A binder for GlcG, a protein of the bacterial glc operon, has to deal with mixed chemistry. At this site, valine, leucine and isoleucine side chains lie among carboxylates, amides and exposed loop backbone. The problem is to cover the greasy parts without taking water from polar groups and leaving them with no partner.

The target sequence was: MDYTRTVHDLTLIAAQTLIDYGLQLATERNVKISIAIADRAGALLAFLRMDDAPMVTIDVAIGKAHSAALLNAPSKQFEDFINTGITSMVTTPNILPLQGGVPVIHKDHVVGAVGISGASGYVDNEIATILADYVK

The starting design was a helical minibinder of 71 residues: MSERLRQAIAKMKELYSEEEAEDILQFLGQMVGDMIKDAKAAGGEEEAEKVRKQYDNNSVDLLIWLIRKKQ

Folding the sequences together gives this model.
């Protein structure tokens, strides 16, 4: 009987790769964003704020990544729950129910998360989804 | 603007600097505007009107989250 198990987290190299690709995607879309990459526990691994991205996007991008890691689900899912009146789930502290956070899944395991803030919610979530799928 | 939103804005302004608060308010306006634009593109004026009726939820949720980060 094993009382421990091996888990996988994103490496810094993977996180930096996602940051670089996120900057490319934002530039192509002519948007100014903050990009946060978190580990499987929701702790920050890497971060980039583009010039002219609003200051609030720093905390929001980090919060979206954190939330997606903790929920093992896109933060858009939680946003949809709140907007449809399922409020019993708002008792979870430190969860940011705004789209743009997406968990990174590698070989069927959540290994981290991406959080994007600064564009529209749709574009934030699109970029986060592309990045999360990139390291499969 | 709802009373919940007014109270959340007032509390955020107590905790954040003037520069930070203005940045937060500008971001909220942009977020709501983008949500309305996306809804209109997806389902016309009817969908946009639904978003106008519900924009408080997302704005208040962000503000509460920001308030909790400052305590």
């Amino acid at each position: 009987m094993d009382y421990t198990r091996t888990v996988h987290d994103l490496t810094l190299i993977a996180a930096q790769t996602l940051i670089d690709y996120g900057l490319q995607l934002a530039t192509e879309r002519n948007v100014k964003i903050s990009i946060a990459i978190a580990d499987r526990a929701g702790a920050l691994l890497a971060f980039l704020r583009m010039d002219d991205a609003p200051m609030v996007t720093i905390d929001v991008a980090i919060g979206k990544a954190h939330s997606a890691a903790l929920l093992n689900a896109p933060s858009k899912q939680f946003e949809d729950f709140i907007n449809t009146g399922i409020t019993s789930m708002v008792t979870t502290p430190n969860i940011l129910p705004l789209q743009g956070g997406v968990p990174v899944i590698h070989k069927d395991h959540v290994v981290g998360a991406v959080g994007i803030s600064g564009a529209s919610g749709y574009v934030d979530n699109e970029i986060a989804t592309i990045l999360a799928d990139y390291v499969k | 603007m709802s009373e919940r939103l007014r109270q959340a804005i007032a509390k955020m302004k107590e905790l954040y600097s003037e520069e930070e608060a203005e940045d937060i308010l500008q971001f909220l306006g942009q977020m709501v505007g983008d949500m309305i634009k996306d809804a209109k593109a997806a389902g016309g004026e009817e969908e946009a009107e639904k978003v106008r009726k519900q924009y408080d939820n997302n704005s208040v949720d962000l503000l509460i989250w920001l308030i909790r980060k400052k305590q």

All structures and changes in binding described here came from computational prediction, and none was measured at the bench. The binder faced GlcG with its second and third helices. Each mutant was made from the best design at that point, called the parent, and compared with it.

The first mutant combined E to S at position 20 with F to K at position 27, and gave a large predicted loss. Both sat in helix 2, where E20 had only grazed target M55, while F27 had rested against target V56 and T57. The mutant could not be placed reliably on the target. Putting a charge where a ring had covered a valine was the likelier cause, but neither substitution was tested alone.

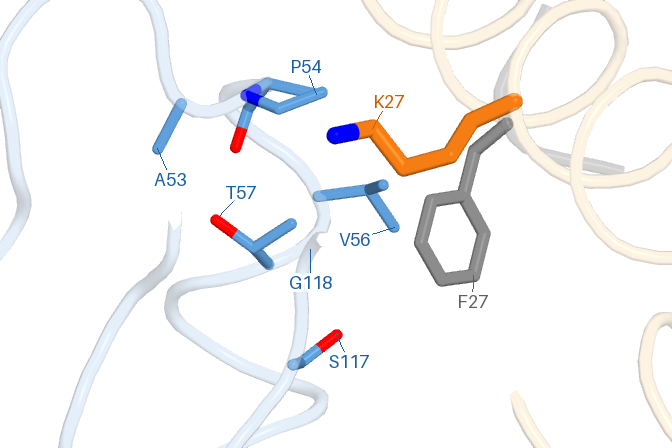
F to K at position 27, overlaid on the parent's pose, with the old side chain gray, the new one orange and target residues, including V56 and T57, blue. These views use one predicted model apiece and draw its polar contacts as dashes; a bond that most other predictions lack is treated as absent in the text.

Changing R to L at position 68 left the prediction about level. This helix 3 arginine had brushed target P93, and the leucine found no lasting partner. New contacts appeared elsewhere, including binder F27 with target V60 and binder M35 with target Y122, but they brought no net advantage and the substitution was not kept.

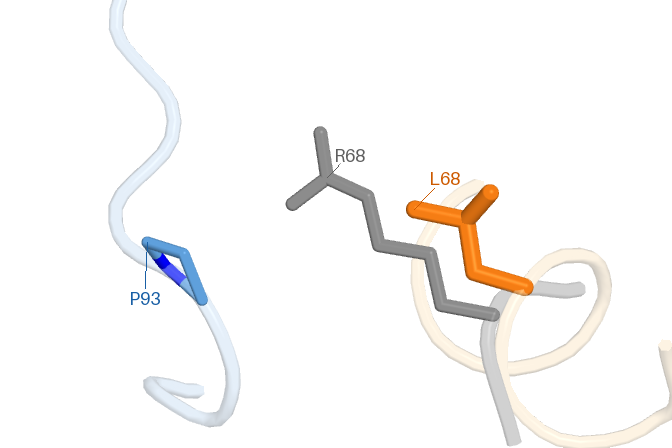
R to L at position 68, beside target P93.

With L to A at position 66, the design came out far behind in the prediction. The helix 3 leucine had joined binder I24 and F27 around target V56, and the alanine version had no dependable binding mode. A lone methyl group probably left a gap in that hydrophobic cluster.

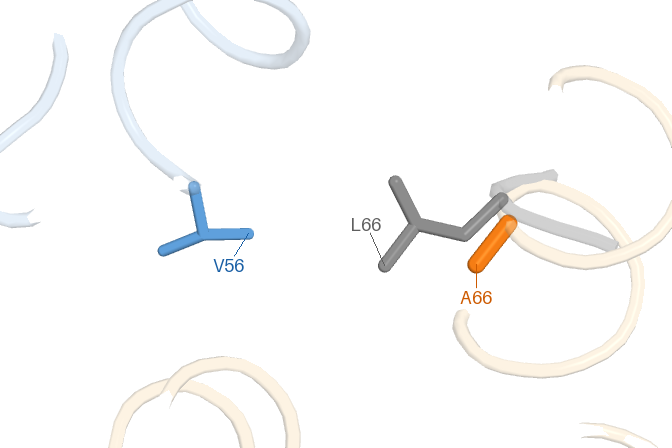
L to A at position 66, with target V56.

E to I at position 19 produced a large predicted loss. The glutamate, in helix 2, had made only glancing contact with target M55. A hydrophobic neighbor might seem to suit a methionine, yet the modelled complex became uncertain, and so light a contact did not explain why.

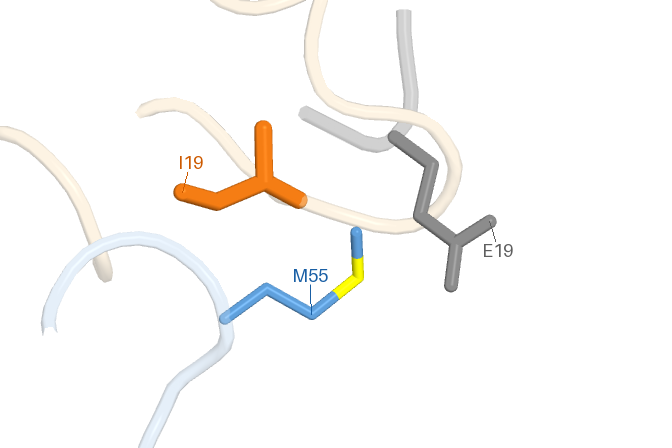
E to I at position 19, next to target M55.

The mutant with W to V at position 65 fell far behind in the prediction. From helix 3, the tryptophan had spanned target D59, V60, G63 and L96, whereas the valine mutant had no convincing placement. A glycine in a helix leaves room for a flat ring to lie close, and short, branched valine presumably could not cover that surface.

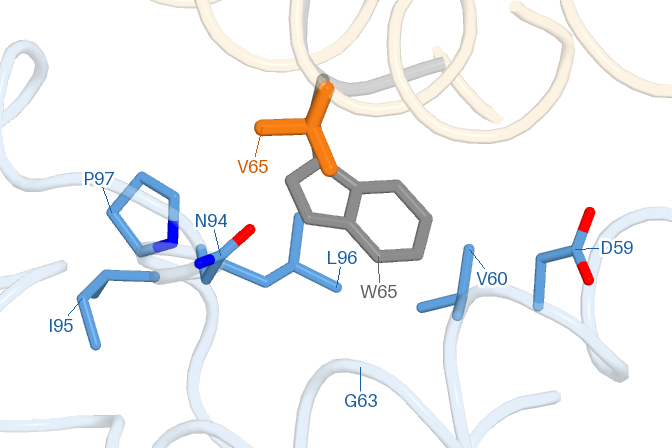
W to V at position 65, facing target D59, V60, G63 and L96.

Pairing D to W at position 23 with D to H at position 34 brought a large predicted loss. In helix 2, D23 had touched target P54 and M55 and hydrogen bonded to the backbone of M55 and V56, while D34 had lain against target S120. No trustworthy complex emerged for the mutant. Tryptophan cannot accept hydrogen bonds as a carboxylate does, though the blame could not be divided between the two substitutions.

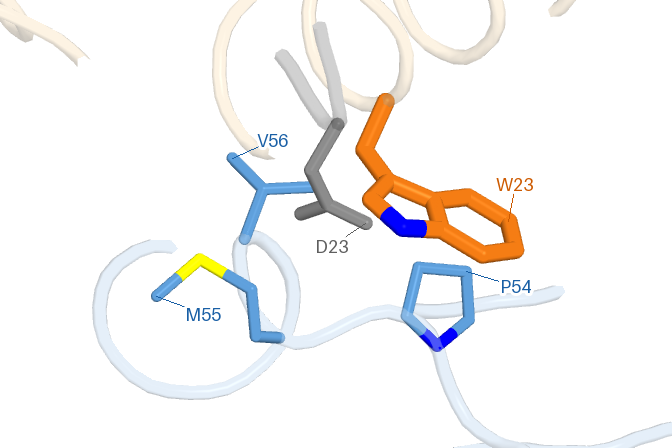
D to W at position 23, with target P54, M55 and V56.

L to R at position 62 put the design far behind in the prediction. The helix 3 leucine had met target L98, and with arginine the docking was unresolved. The likely cost was forcing a charged group into a contact between two nonpolar side chains.

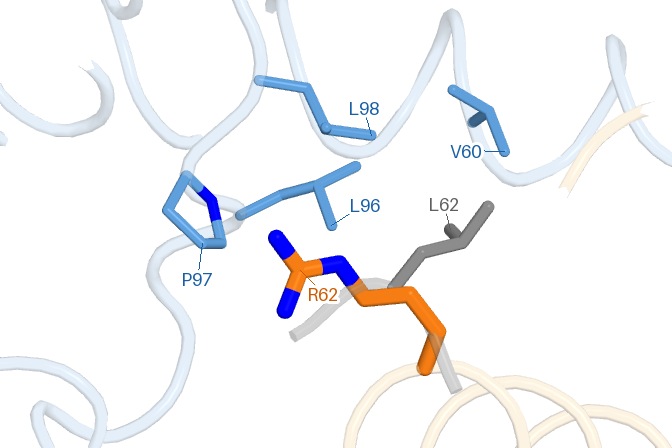
L to R at position 62, near target V60, L96, P97 and L98.

E to L at position 19 was a large predicted loss as well. The faint contact with target M55 gave way to an uncertain complex, as it had with isoleucine. Leucine is comfortable in helices, so isoleucine's branching could not account for both results. Losing the charge or adding exposed hydrophobic surface may have mattered.

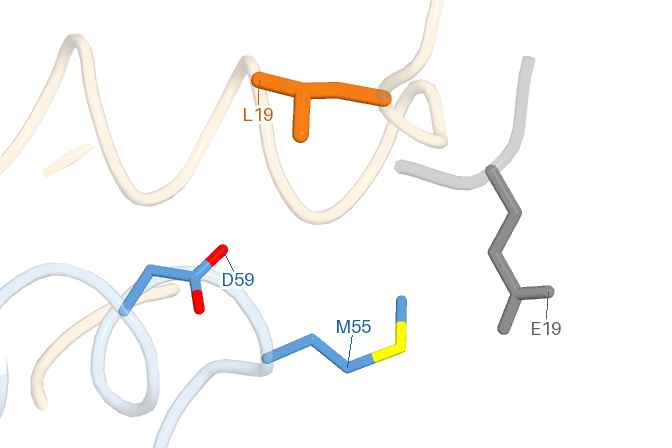
E to L at position 19, superimposed on the parent's pose near target M55 and D59.

After W to S at position 65, the mutant trailed the parent by a wide margin in the prediction. The broad contact running from target D59 to L96 had no reliable replacement. A small polar residue had now fared like a small nonpolar one, which suggested that the missing ring surface was the trouble.

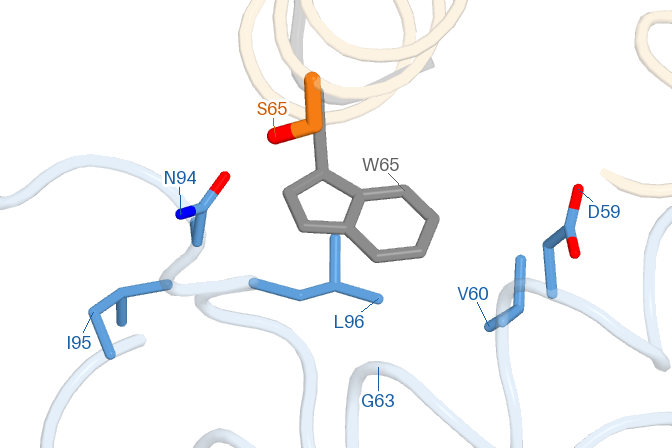
W to S at position 65, laid onto the parent's pose by target D59, V60, G63 and L96.

I to W at position 24 gave a predicted gain and became the new parent. The helix 2 isoleucine had reached only target V56, but tryptophan extended across V56, D59 and V60. The binder shifted, bringing its F27 onto target V60, its M35 onto target E79, and its D34 into a hydrogen bond with the backbone of target G121. Meanwhile, binder D23 lost its packing against target M55 and both backbone hydrogen bonds. Wider coverage of the target helix apparently outweighed those losses.

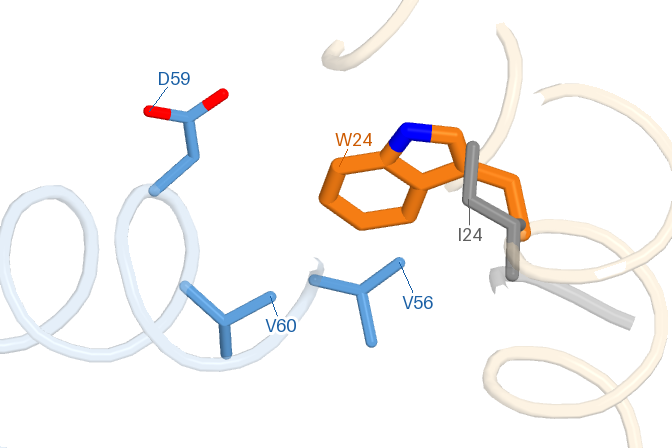
I to W at position 24, against target V56, D59 and V60.

On the W24 parent, Q to D at position 54 led to a large predicted loss. The helix 3 glutamine had contacted target N83 and G85, and the mutant had no well-defined position on the target. Aspartate is shorter, charged and unable to donate a side-chain hydrogen bond, any of which might have been unfavorable in this particular background.

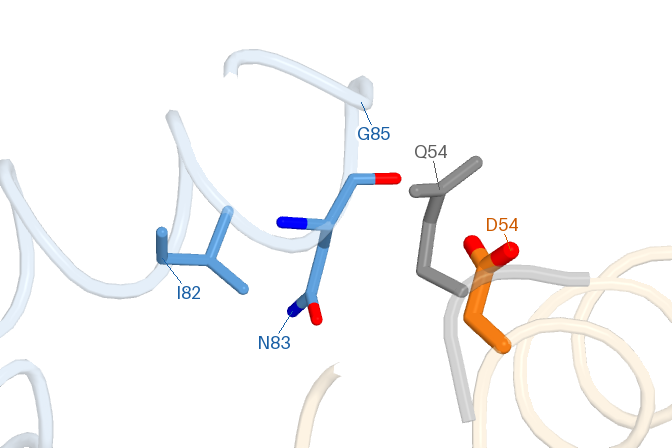
Q to D at position 54, with target I82, N83 and G85.

W to F at position 65 came out far behind in the prediction. In this parent the tryptophan lay against target D59, N94 and L96, and phenylalanine did not sustain a credible complex. Being aromatic was evidently not enough.

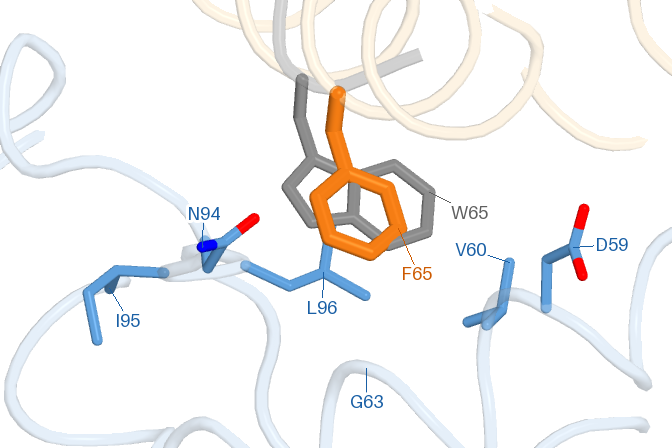
W to F at position 65, among target D59, V60, G63, N94 and L96.

Substituting D to R at position 34 caused a large predicted loss. The aspartate had touched target S120 and hydrogen bonded to the G121 backbone, while the arginine mutant could not be docked with confidence. A short carboxylate suits a loop's exposed backbone NH, and a long cation probably could not take over that role.

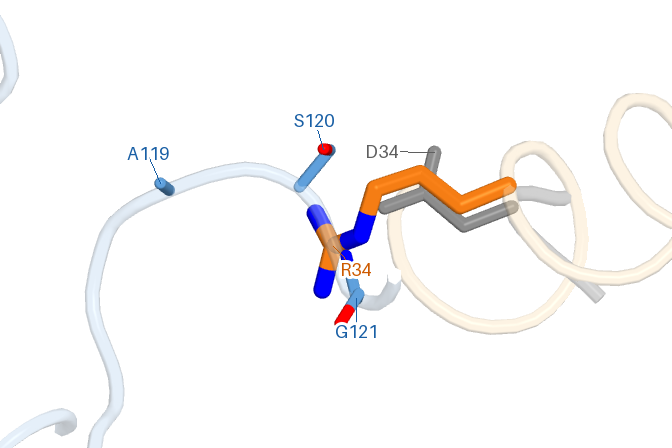
D to R at position 34, overlaid on the parent's pose beside target A119, S120 and G121.

With D to Q at position 61, the design came out ahead in the prediction, and Q61 was carried forward alongside W24. The helix 3 aspartate had only skimmed target I82, T87 and M89, whereas glutamine settled against I82 and V90. A longer, neutral side chain was plausibly easier to bury beside these nonpolar residues. Binder Q54 also gained contact with target I82, and binder N57 with target T87. Binder D38 lost a close approach to the like-charged target E79, which may have helped, although hydrogen bonds from binder D34 and D38 to the target disappeared too.

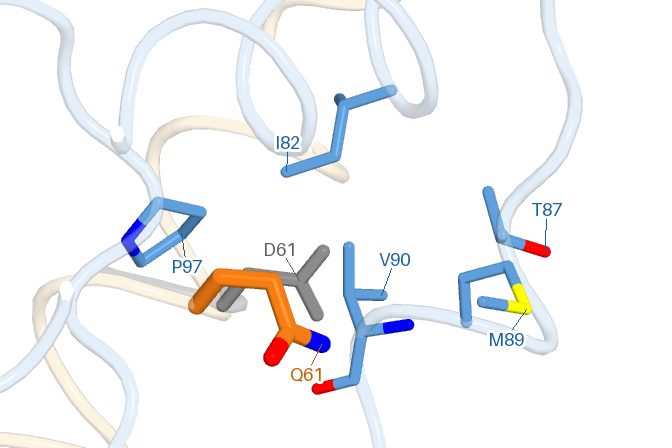
D to Q at position 61, with target I82, T87, M89 and V90.

W to F at position 65, repeated on this new parent, gave a large predicted loss. This time the complex stayed defined: phenylalanine kept the contacts with target D59 and L96 and added G63, while binder F27 lost touch with target L98. The contacts alone did not explain so large a drop, but a smaller ring can reach the same neighbors while burying less of them.

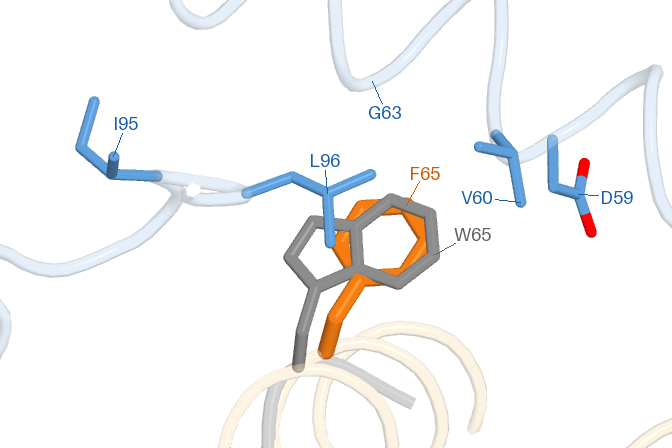
W to F at position 65, alongside target D59, G63 and L96.

Combining E to D at position 47 with Q to D at position 54 yielded a predicted gain, and both helix 3 substitutions passed into the parent. Position 47 had no persistent target contact before or after, and D54 kept target N83 while giving up I82. Nearby, binder N57 gained a hydrogen bond to target N83, and binder N58 met target E79 and L98, as helix 2 residues F27, M31 and M35 lost contacts with that pair. The same change at position 54 had been costly earlier, so its effect seemed to depend on Q61, D47 or both. Neither new substitution could be credited alone.

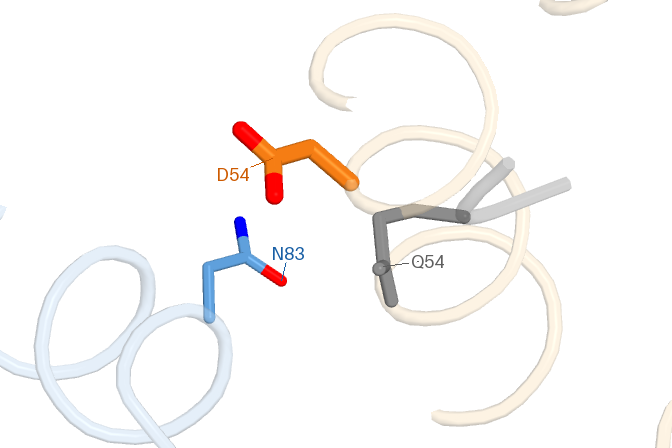
Q to D at position 54, near target N83, with the previous binder laid onto the new pose.

In that background, W to F at position 65 finished far behind in the prediction. Tryptophan had covered target D59, V60, G63 and L96, and the phenylalanine mutant lacked a reliable placement. The preference for the larger ring had thus held across three parents.

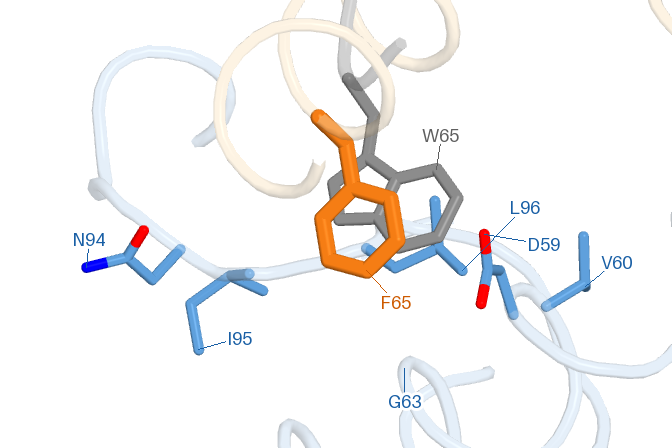
W to F at position 65, shown with target D59, V60, G63 and L96.

K to A at position 40 resulted in a large predicted loss. Neither residue made a consistent target contact from this spot in helix 2, so the interface offered no explanation. An effect on the binder's own charge balance or helix packing was possible.

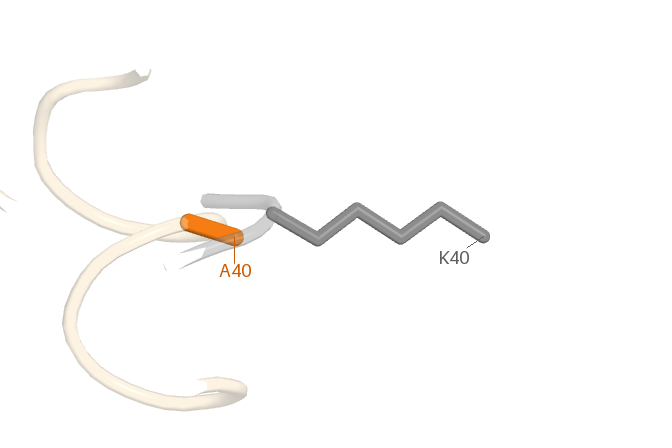
K to A at position 40, with no target residue close enough to draw.

W to M at position 65 left the mutant far behind in the prediction. The packing against target D59, V60, G63 and L96 gave way to an unresolved complex. Methionine is long and hydrophobic, but like valine, serine and phenylalanine, it presumably could not reproduce the broad face of an indole.

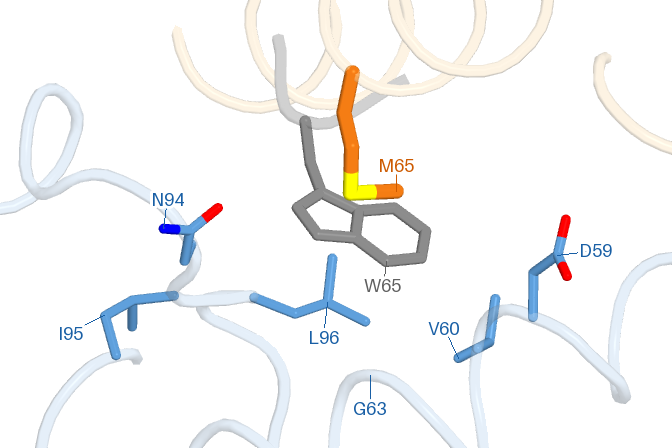
W to M at position 65, opposite target D59, V60, G63 and L96.

The best design overall carried I to W at position 24, E to D at position 47, Q to D at position 54 and D to Q at position 61. It came out far ahead of the start in the prediction, with a confidently modelled interface.

Its sequence was: MSERLRQAIAKMKELYSEEEAEDWLQFLGQMVGDMIKDAKAAGGEEDAEKVRKDYDNNSVQLLIWLIRKKQ

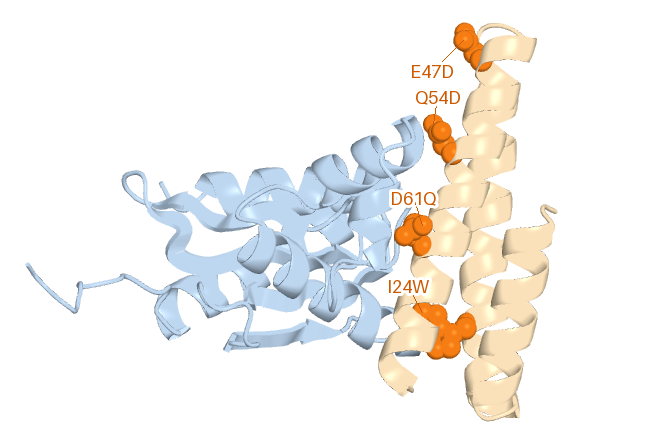
The whole final complex, with the target pale blue, the binder pale orange and side chains that differ from the start as orange spheres.

For this target, the predictions favored broad aromatic coverage of the helix bearing V56, D59, V60 and G63. Binder W24 and F27 supplied part of it, and W65 bridged that helix to target L96. Leucines were preferred to the alternatives tried at binder position 62, against target L98, and at position 66. Around this core, the predictions favored a neutral glutamine at 61, which ended up against target I82 and P97, and a short aspartate at 34 beside target S120. Binder D54, N57 and N58 gathered around target N83, with both asparagines hydrogen bonding to it. Binder R68 bonded to the backbone of target V90, although replacing it in the starting design had made little difference.

The predictions argued against smaller side chains at 65 or 66, a positive charge at 62 or 34 and probably at 27, and nonpolar replacements for binder E19 or K40, despite their slight or absent contacts. Aspartate at 54 was favored only in the company of D47 and Q61, so it should not be assumed to transfer to another design on its own.